Designing an antibody Fv against bleomycin resistance protein

The target, bacterial bleomycin resistance protein: MEALEPSLVPELLVADLDRSVEFWCNLCGFDVAYSRPEERFAYITLGSAHLMLEQAGVGRNWITGPLERPLGRGVNLQITVSDSEALAQALGRAGVELFMRPETKWYGVGDEEAGVHQFLVQDPDGYLVRFQSSLGRRPTALGTTL

The starting antibody Fv: VH: QVQLQESGPGLVKPSETLSLTCTVSGFLVSKQALHWVRQAPGKGLEWLGVIDIFGKTDYNTPFTSRLTISVDTSKNQFSLKLSSVTAADTAVYYCARAHYLGFDHWGQGTLVTVSS VL: EIVLTQSPDFQSVTPKEKVTITCRASQSVRTFLHWYQQKPDQSPKLLIKHASTLQSGIPSRFSGSGSGTDFTLTINSLEAEDAATYYCQQSYSYPYTFGQGTKLEIK

Modelled complex:
């Protein structure tokens, strides 16, 4: 049986598909699942994370107002990866400037805390991405202010 | 506009330490991967090593015991030191910036001659 | 260490002809292969990133292709200013390595 397709697949309008594929695929490890080169379109995946990349000005674009960089203002994409620390190091090796350097955070979830290792980076068009890996859960310490 | 400029002595005596500085403008040394590459006269390009945005270094195998790459964020510079030089270390030395892994900007290069 | 072998070492070519330079890696570098041009007494200049991505400001007569172990740089309609030495370089793994170079001369 085929795996269920995600119910939500963001489509990013990009200035140059080749530059976007360079970032998302060559550097971040996404695979091109399929593409339509004449339309300057690519569907990319990393595990269960699915994105569409569409170059502006070629095909049908649904544009709600003037596009100004950085694109995607007010939205960030949180993407879970197996090892966000290794990905941050690989991007640093590639000379990619990070929006936020790697950190470990513990968030309250009911009576527990969920730990993540995360960092933030922008793609070539300014779309903000938060890559994170789970560190598991721990009990919230009693008598400790959070 | 991005610029890189090598500086340092053009002549170094055998067994001494070759020391070069790359001064950059148009970006911060703390935010880019920074490389040294050299080219002996009439020869091809040889990668020496890197310092990344986390301050982590990697060196080409023949140089691991002799090479140090470091960064000075207050001066926006990064440096190369190569100890115990011989005539085989005579080359043009380039500093370069990696952006998406490609070396998109290079310094002009500086010739260092190792001679008595 | 990944060895990159370019072919040919040297080629004398007529203006307006198509020129093909190959780079073969001793093991797969996927698409982490870049091309540089170096003119006499000048620094290298990046032409192509990631096998096929043309660097900004480089004329469209330059193109790259390949993946894995076999890569090609193509110059369509060679111009006199293209006389130079060309290098491939892999960034798949440390140590980064360059090919031995291909020198193009104009007849």
């Amino acid at each position: 049986m085929e795996a269920l397709e995600p119910s939500l697949v963001p489509e990013l309008l990009v200035a140059d598909l080749d530059r976007s594929v360079e970032f998302w695929c060559n550097l971040c490890g996404f695979d091109v699942a399929y593409s339509r080169p004449e339309e300057r379109f690519a569907y990319i995946t990393l595990g269960s994370a699915h994105l569409m990349l569409e170059q502006a000005g070629v095909g049908r674009n649904w544009i709600t107002g003037p596009l100004e960089r950085p694109l995607g203002r007010g939205v960030n994409l949180q993407i879970t990866v197996s090892d966000s620390e290794a990905l941050a190091q690989a991007l640093g090796r590639a000379g990619v400037e990070l929006f936020m350097r790697p950190e470990t955070k513990w968030y309250g979830v009911g009576d527990e805390e969920a730990g993540v290792h995360q960092f933030l980076v922008q793609d070539p068009d300014g779309y903000l991405v938060r890559f994170q890996s789970s560190l598991g859960r721990r009990p919230t310490a009693l008598g400790t202010t959070l | 506009q991005v610029q890189l400029q090598e500086s340092g002595p053009g002549l170094v005596k055998p067994s001494e330490t070759l020391s070069l500085t790359c001064t950059v403008s148009g970006f911060l040394v703390s935010k880019q991967a920074l490389h040294w590459v050299r080219q002996a006269p009439g020869k091809g390009l040889e990668w020496l090593g890197v310092i990344d945005i986390f301050g982590k270094t990697d060196y080409n195998t023949p140089f691991t015991s002799r090479l140090t790459i470091s960064v000075d964020t207050s001066k926006n510079q990064f440096s190369l030191k190569l100890s115990s030089v011989t005539a085989a270390d005579t080359a043009v030395y380039y500093c370069a910036r990696a952006h998406y892994l490609g070396f998109d900007h290079w310094g002009q290069g500086t010739l260092v001659t190792v001679s008595s | 260490e990944i060895v990159l072998t370019q072919s040919p070492d040297f080629q004398s070519v007529t203006p307006k002809e198509k020129v093909t330079i190959t780079c073969r890696a001793s093991q797969s570098v996927r698409t982490f292969l870049h091309w540089y041009q170096q003119k006499p007494d000048q620094s290298p200049k990046l032409l192509i990133k990631h096998a096929s991505t043309l660097q900004s400001g480089i004329p469209s007569r330059f193109s790259g292709s390949g993946s894995g172990t076999d890569f090609t740089l193509t110059i369509n309609s060679l111009e006199a200013e293209d006389a130079a030495t060309y290098y491939c370089q892999q960034s798949y793994s440390y140590p980064y390595t360059f090919g031995q170079g291909t020198k193009l001369e104009i007849k």

The site comprised two helical stretches of the target, Asp18 to Leu27 and Ala88 to Ala94, together with loop residues between Gly95 and Pro102 and the nearby Asp123 and Pro124. Antibody residues are labelled heavy or light, and numbering runs sequentially along each chain. All structures and outcomes here were predicted by computation, and none was measured.

Step 1. The starting sequence served as the working design, and light Thr53 to Asn was made in CDR-L2. The threonine's contacts were unknown, because the starting antibody could not be placed reliably on the target. The change was predicted to improve binding greatly and was kept. In the now well-defined complex, the asparagine lay against target Glu22 and hydrogen-bonded to it. Its amide probably offered a donor with the reach and geometry to suit that carboxylate.

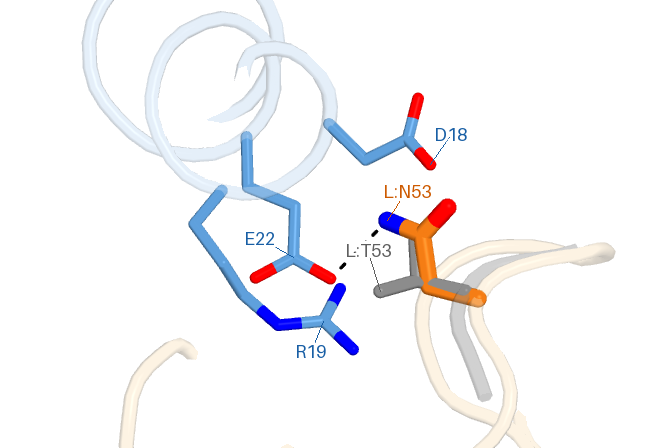
Light Thr53 to Asn, with the old side chain in gray, the new one in orange and target Asp18, Arg19 and Glu22 in blue. Here and below, any dashes link polar atoms that lie close in one sampled model; the description keeps to bonds found in a majority of the models.

Step 2. Heavy Ser30 to Glu altered a CDR-H1 residue whose backbone hydrogen-bonded to target Arg101. Predicted binding was essentially unchanged, and the serine stayed. Glutamate made the same bond, as might be expected of a contact that used the main chain.

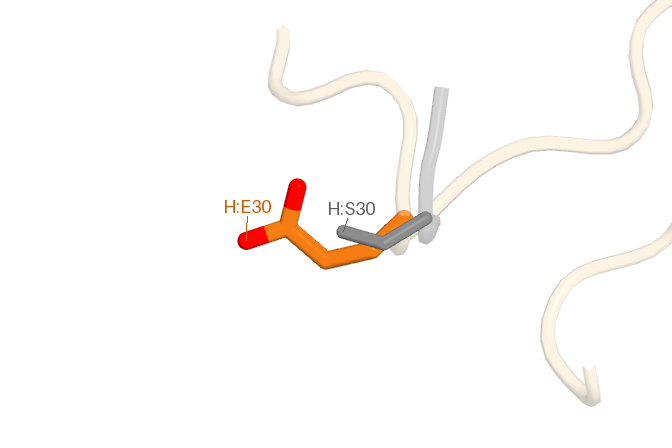
Heavy Ser30 to Glu, with no target residue near enough to be drawn.

Step 3. Heavy Tyr100 to Glu replaced a CDR-H3 residue that rested against target Phe23, Leu27, Val96 and Pro124 and formed a backbone-to-backbone hydrogen bond with target Ala94. This was predicted to destabilize the complex severely, and it was dropped. No reliable binding mode remained. The likely cause was the exchange of a broad ring for a charged group, which is costly to bury among nonpolar side chains.

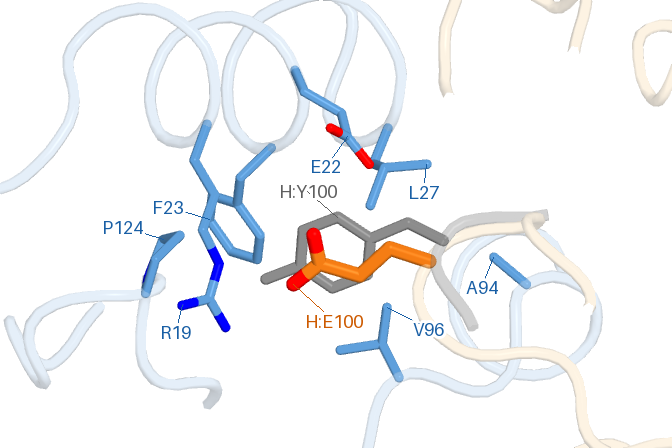
Heavy Tyr100 to Glu, with target residues including Phe23, Leu27, Val96 and Pro124.

Step 4. Heavy Tyr100 to Trp was combined with light Asn53 to Ile. The tyrosine had occupied the hydrophobic patch around target Phe23, while the asparagine had bonded to target Glu22. Together they were predicted to impair binding greatly, and neither was kept. The antibody's placement became uncertain. Tryptophan may have been too bulky, and isoleucine's side chain could donate no hydrogen bond, but their effects could not be separated.

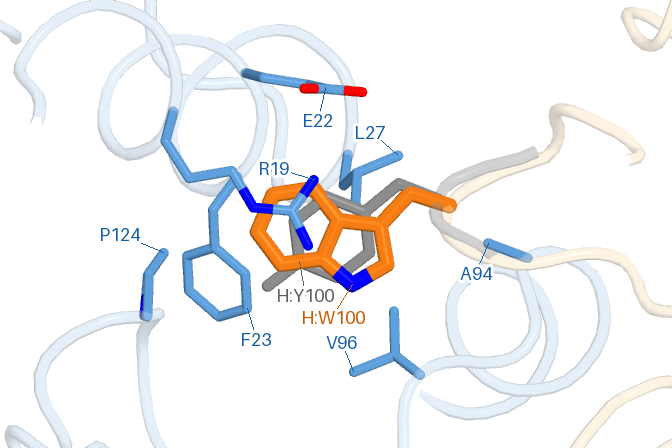
Heavy Tyr100 to Trp, shown with target Phe23, Leu27, Ala94, Val96 and Pro124, among others.

Step 5. Light Leu54 to Tyr changed a CDR-L2 residue that then had no consistent contact with the target. It was predicted to impair binding, so leucine remained. The tyrosine found no partner either. Heavy Tyr100 gained contact with target Glu22, but light Asn53 stopped packing against that residue, and light His50 lost its hydrogen bond to target Asn26. The larger side chain may have disturbed its neighbours in the loop.

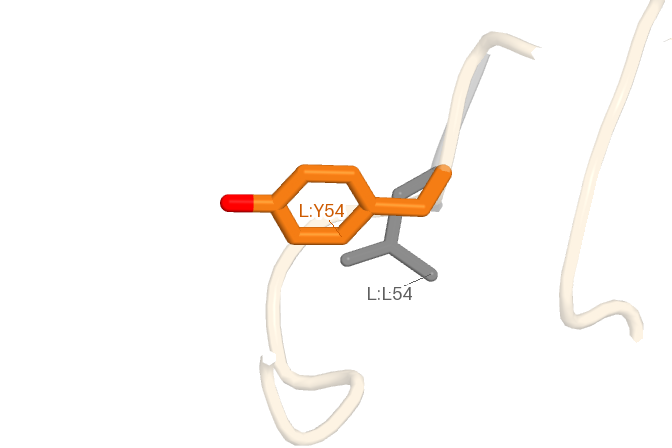
Light Leu54 to Tyr, with no target residue within drawing distance.

Step 6. Heavy Lys56 to Tyr was made in CDR-H2, where the lysine had no lasting contact. The predicted stability of the complex stayed about level, and the working design was left alone. The tyrosine only grazed target Gln89, apparently too lightly to matter.

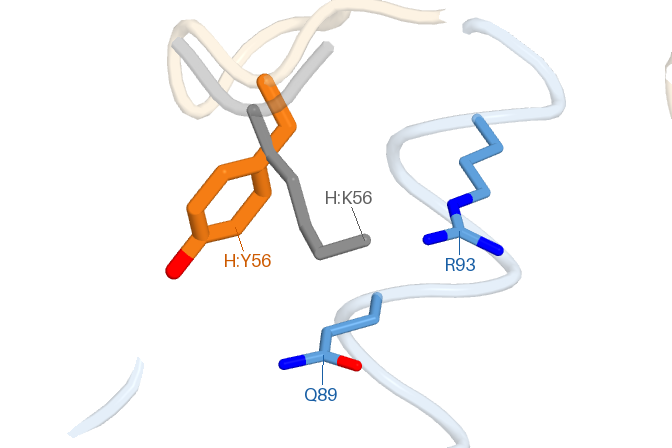
Heavy Lys56 to Tyr, with target Gln89 and Arg93.

Step 7. Light His50 to Ser replaced a CDR-L2 residue that lay against target Glu22 and Asn26 and hydrogen-bonded to the latter. The change was predicted to destabilize the complex greatly and was discarded. The variant had no dependable bound arrangement. Serine was probably too short to supply the packing and hydrogen bonding that the imidazole ring had combined.

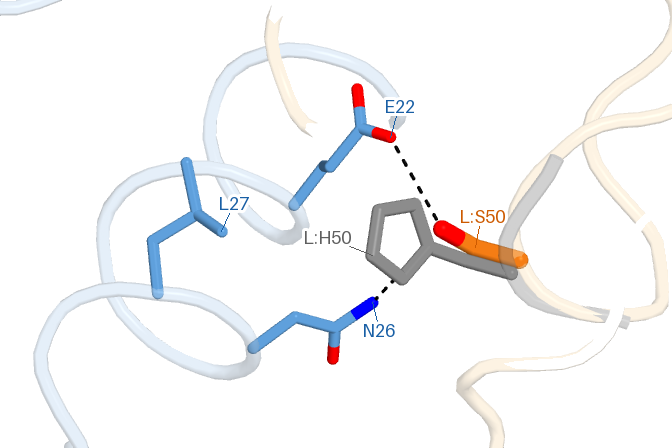
Light His50 to Ser, with target Glu22, Asn26 and Leu27.

Step 8. Heavy Ile53 to Ser shortened a CDR-H2 residue that touched target Gly92 and Leu98 and bonded through its backbone to target Arg101. This was predicted to improve binding, and it entered the working design. Serine kept the backbone bond and gave up the packing. Meanwhile heavy Phe54 came to rest against target Gly92 and Arg101, and heavy Tyr100 against target Glu22. Removing the branched side chain plausibly let the adjacent phenylalanine settle closer.

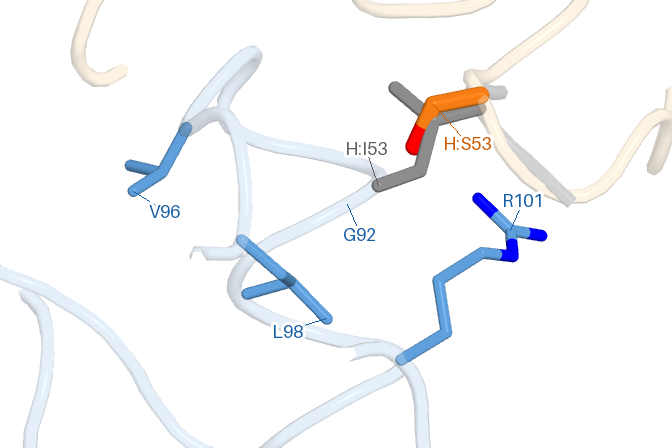
Heavy Ile53 to Ser, with target Gly92, Val96, Leu98 and Arg101.

Step 9. Light Phe32 to Tyr added a hydroxyl to a CDR-L1 ring that leaned on target Asn26. The addition was predicted to impair binding severely and was not retained. Tyrosine hydrogen-bonded to the backbone of target Asn26, but the bonds from light His50 to target Asn26 and from light Asn53 to target Glu22 disappeared. Accommodating the hydroxyl may have shifted the light chain along the helix.

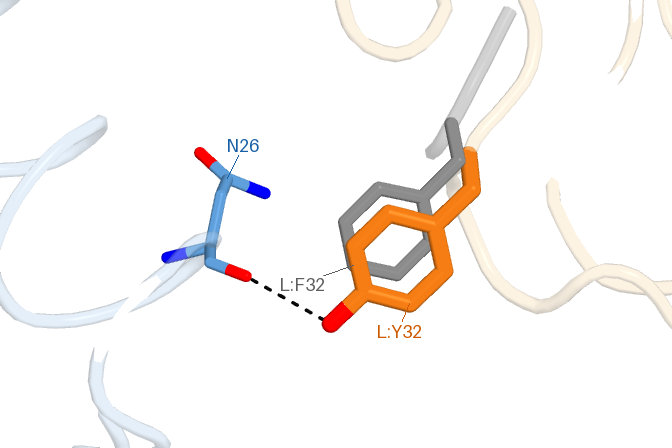
Light Phe32 to Tyr, beside target Asn26.

Step 10. Light Phe32 to Ser removed the same ring from its place against target Asn26. Phenylalanine stayed, because the change was predicted to destabilize the complex greatly. Serine made no persistent contact, and light His50 again lost its bond to target Asn26. This suggested that the ring helped hold that pair in position.

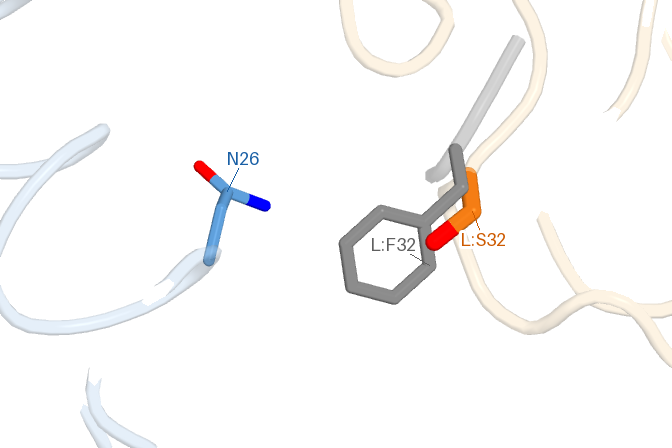
Light Phe32 to Ser, with target Asn26.

Step 11. Heavy Phe27 to Asn in CDR-H1 came with heavy Lys56 to Asn in CDR-H2. The phenylalanine had no regular target contact, and the lysine by now brushed target Gln89. The pair was predicted to stabilize the complex, and both were carried forward. Heavy Asn27 lightly touched target Glu97, while heavy Asn56 hydrogen-bonded to target Gln89. That bond was a plausible contributor, although neither change was tested alone.

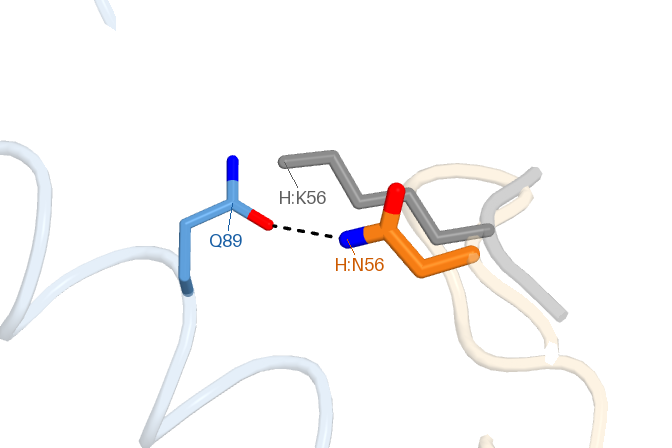
Heavy Lys56 to Asn, with target Gln89.

Step 12. Light Phe32 to Asn put an amide in place of the ring that contacted target Asn26. It was predicted to impair binding greatly and was set aside. The new asparagine bonded to target Asn26, and target Arg93 gained packing from heavy Ala33 and salt bridges with heavy Asp52 and Asp58. However, hydrogen bonds were lost from heavy Ser53, heavy Asn56 and light His50 to target Arg101, Gln89 and Asn26, respectively. The antibody seemed to have shifted as a whole, with the new contacts failing to repay the losses.

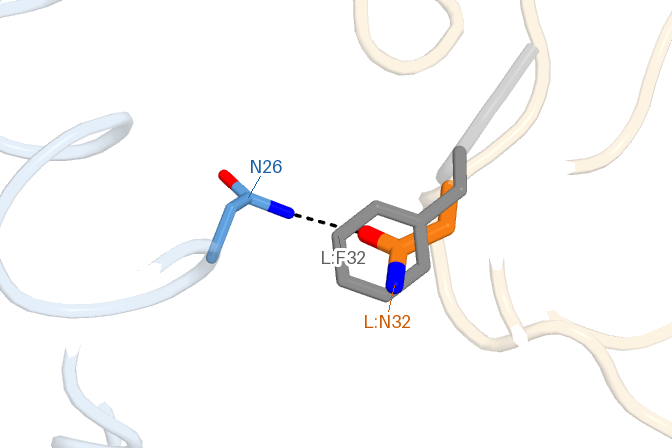
Light Phe32 to Asn, next to target Asn26.

Step 13. Heavy Tyr100 to Phe was paired with light Gln55 to Arg in CDR-L2. The tyrosine had covered the hydrophobic patch, and the glutamine had just reached target Arg19. The combination was predicted to destabilize the complex severely, so both were dropped. No trustworthy placement emerged. The missing hydroxyl or repulsion between the arginines could have been responsible, but the step did not distinguish them.

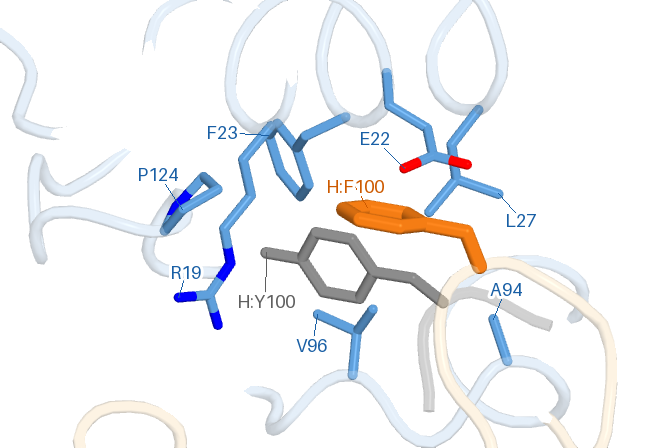
Heavy Tyr100 to Phe, with target residues including Arg19, Glu22, Phe23, Leu27 and Val96.

Step 14. Heavy Asp52 to Glu in CDR-H2 accompanied light Asn53 to Tyr. The aspartate had skimmed target Gly92 and Arg93, and the asparagine had bonded to target Glu22. These changes were predicted to impair binding greatly and were not adopted. The complex could not be modelled with confidence. Losing the amide beside target Glu22 was a reasonable explanation, though the longer acid might also have contributed.

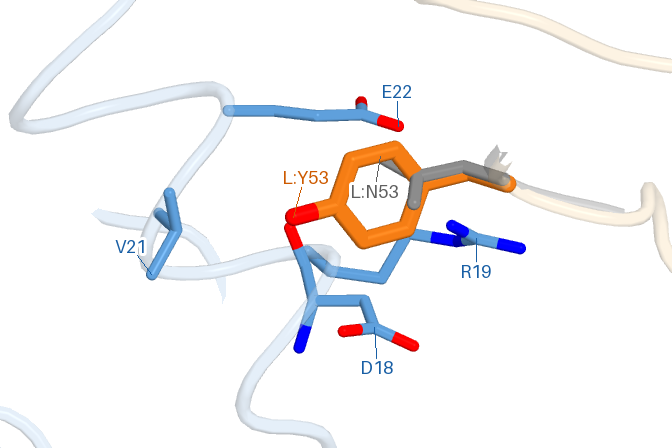
Light Asn53 to Tyr, laid onto the earlier design's pose, with target Asp18, Arg19, Val21 and Glu22.

Step 15. Light Asn53 to Thr restored the starting residue where asparagine had packed against and bonded to target Glu22. The reversal was predicted to destabilize the complex greatly, and asparagine was retained. The antibody again lacked a defined position, which implied that the heavy-chain changes could not substitute for this contact.

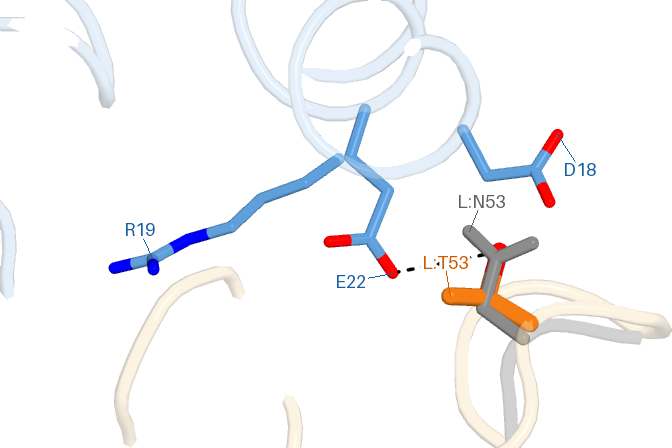
Light Asn53 to Thr, with target Asp18, Arg19 and Glu22.

The best design overall was the working design from step 11: VH: QVQLQESGPGLVKPSETLSLTCTVSGNLVSKQALHWVRQAPGKGLEWLGVIDSFGNTDYNTPFTSRLTISVDTSKNQFSLKLSSVTAADTAVYYCARAHYLGFDHWGQGTLVTVSS VL: EIVLTQSPDFQSVTPKEKVTITCRASQSVRTFLHWYQQKPDQSPKLLIKHASNLQSGIPSRFSGSGSGTDFTLTINSLEAEDAATYYCQQSYSYPYTFGQGTKLEIK

It carried light Thr53 to Asn, heavy Ile53 to Ser, heavy Phe27 to Asn and heavy Lys56 to Asn. Its interface was modelled with confidence, and it was predicted to bind far better than the start.

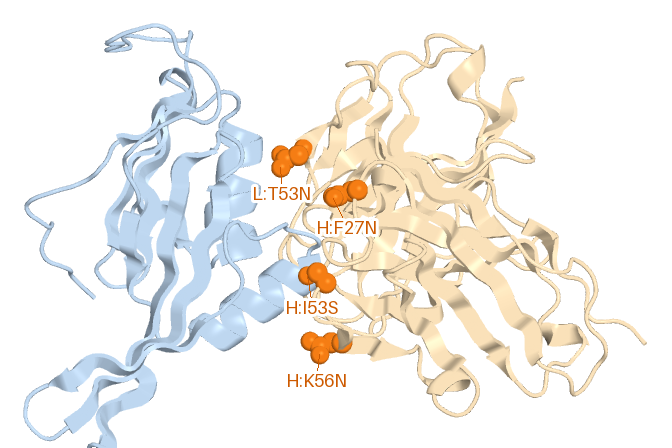
The whole final complex, with the target in pale blue, the antibody in pale orange and side chains that differ from the start as orange spheres.

Along the target helix bearing Glu22 and Asn26, the predictions favored closely matched polar groups. Light Asn53 hydrogen-bonded to target Glu22, framework residue light Lys49 formed a salt bridge with it, and the backbone of light Leu54 bonded to target Arg19. Target Asn26 was best served by light His50 together with the plain aromatic ring of light Phe32. At the hydrophobic patch, the favored residue was heavy Tyr100, with heavy Leu101 beside it on target Leu27 and both backbones bonded to target Ala94.

Around the other helix and its loop, the predictions favored a small residue, heavy Ser53, next to an aromatic one, heavy Phe54, which spread over target Ala88, Gln89, Gly92, Arg101 and Pro102. Heavy Asn56 offered an amide to target Gln89, heavy Lys31 a positive charge to target Glu97, and light Tyr94 a ring to target Arg93. The predictions disfavored an acid at heavy 100, serine at light 50, threonine at light 53, tyrosine at light 54 and every replacement tried at light 32, even those that made a new hydrogen bond of their own.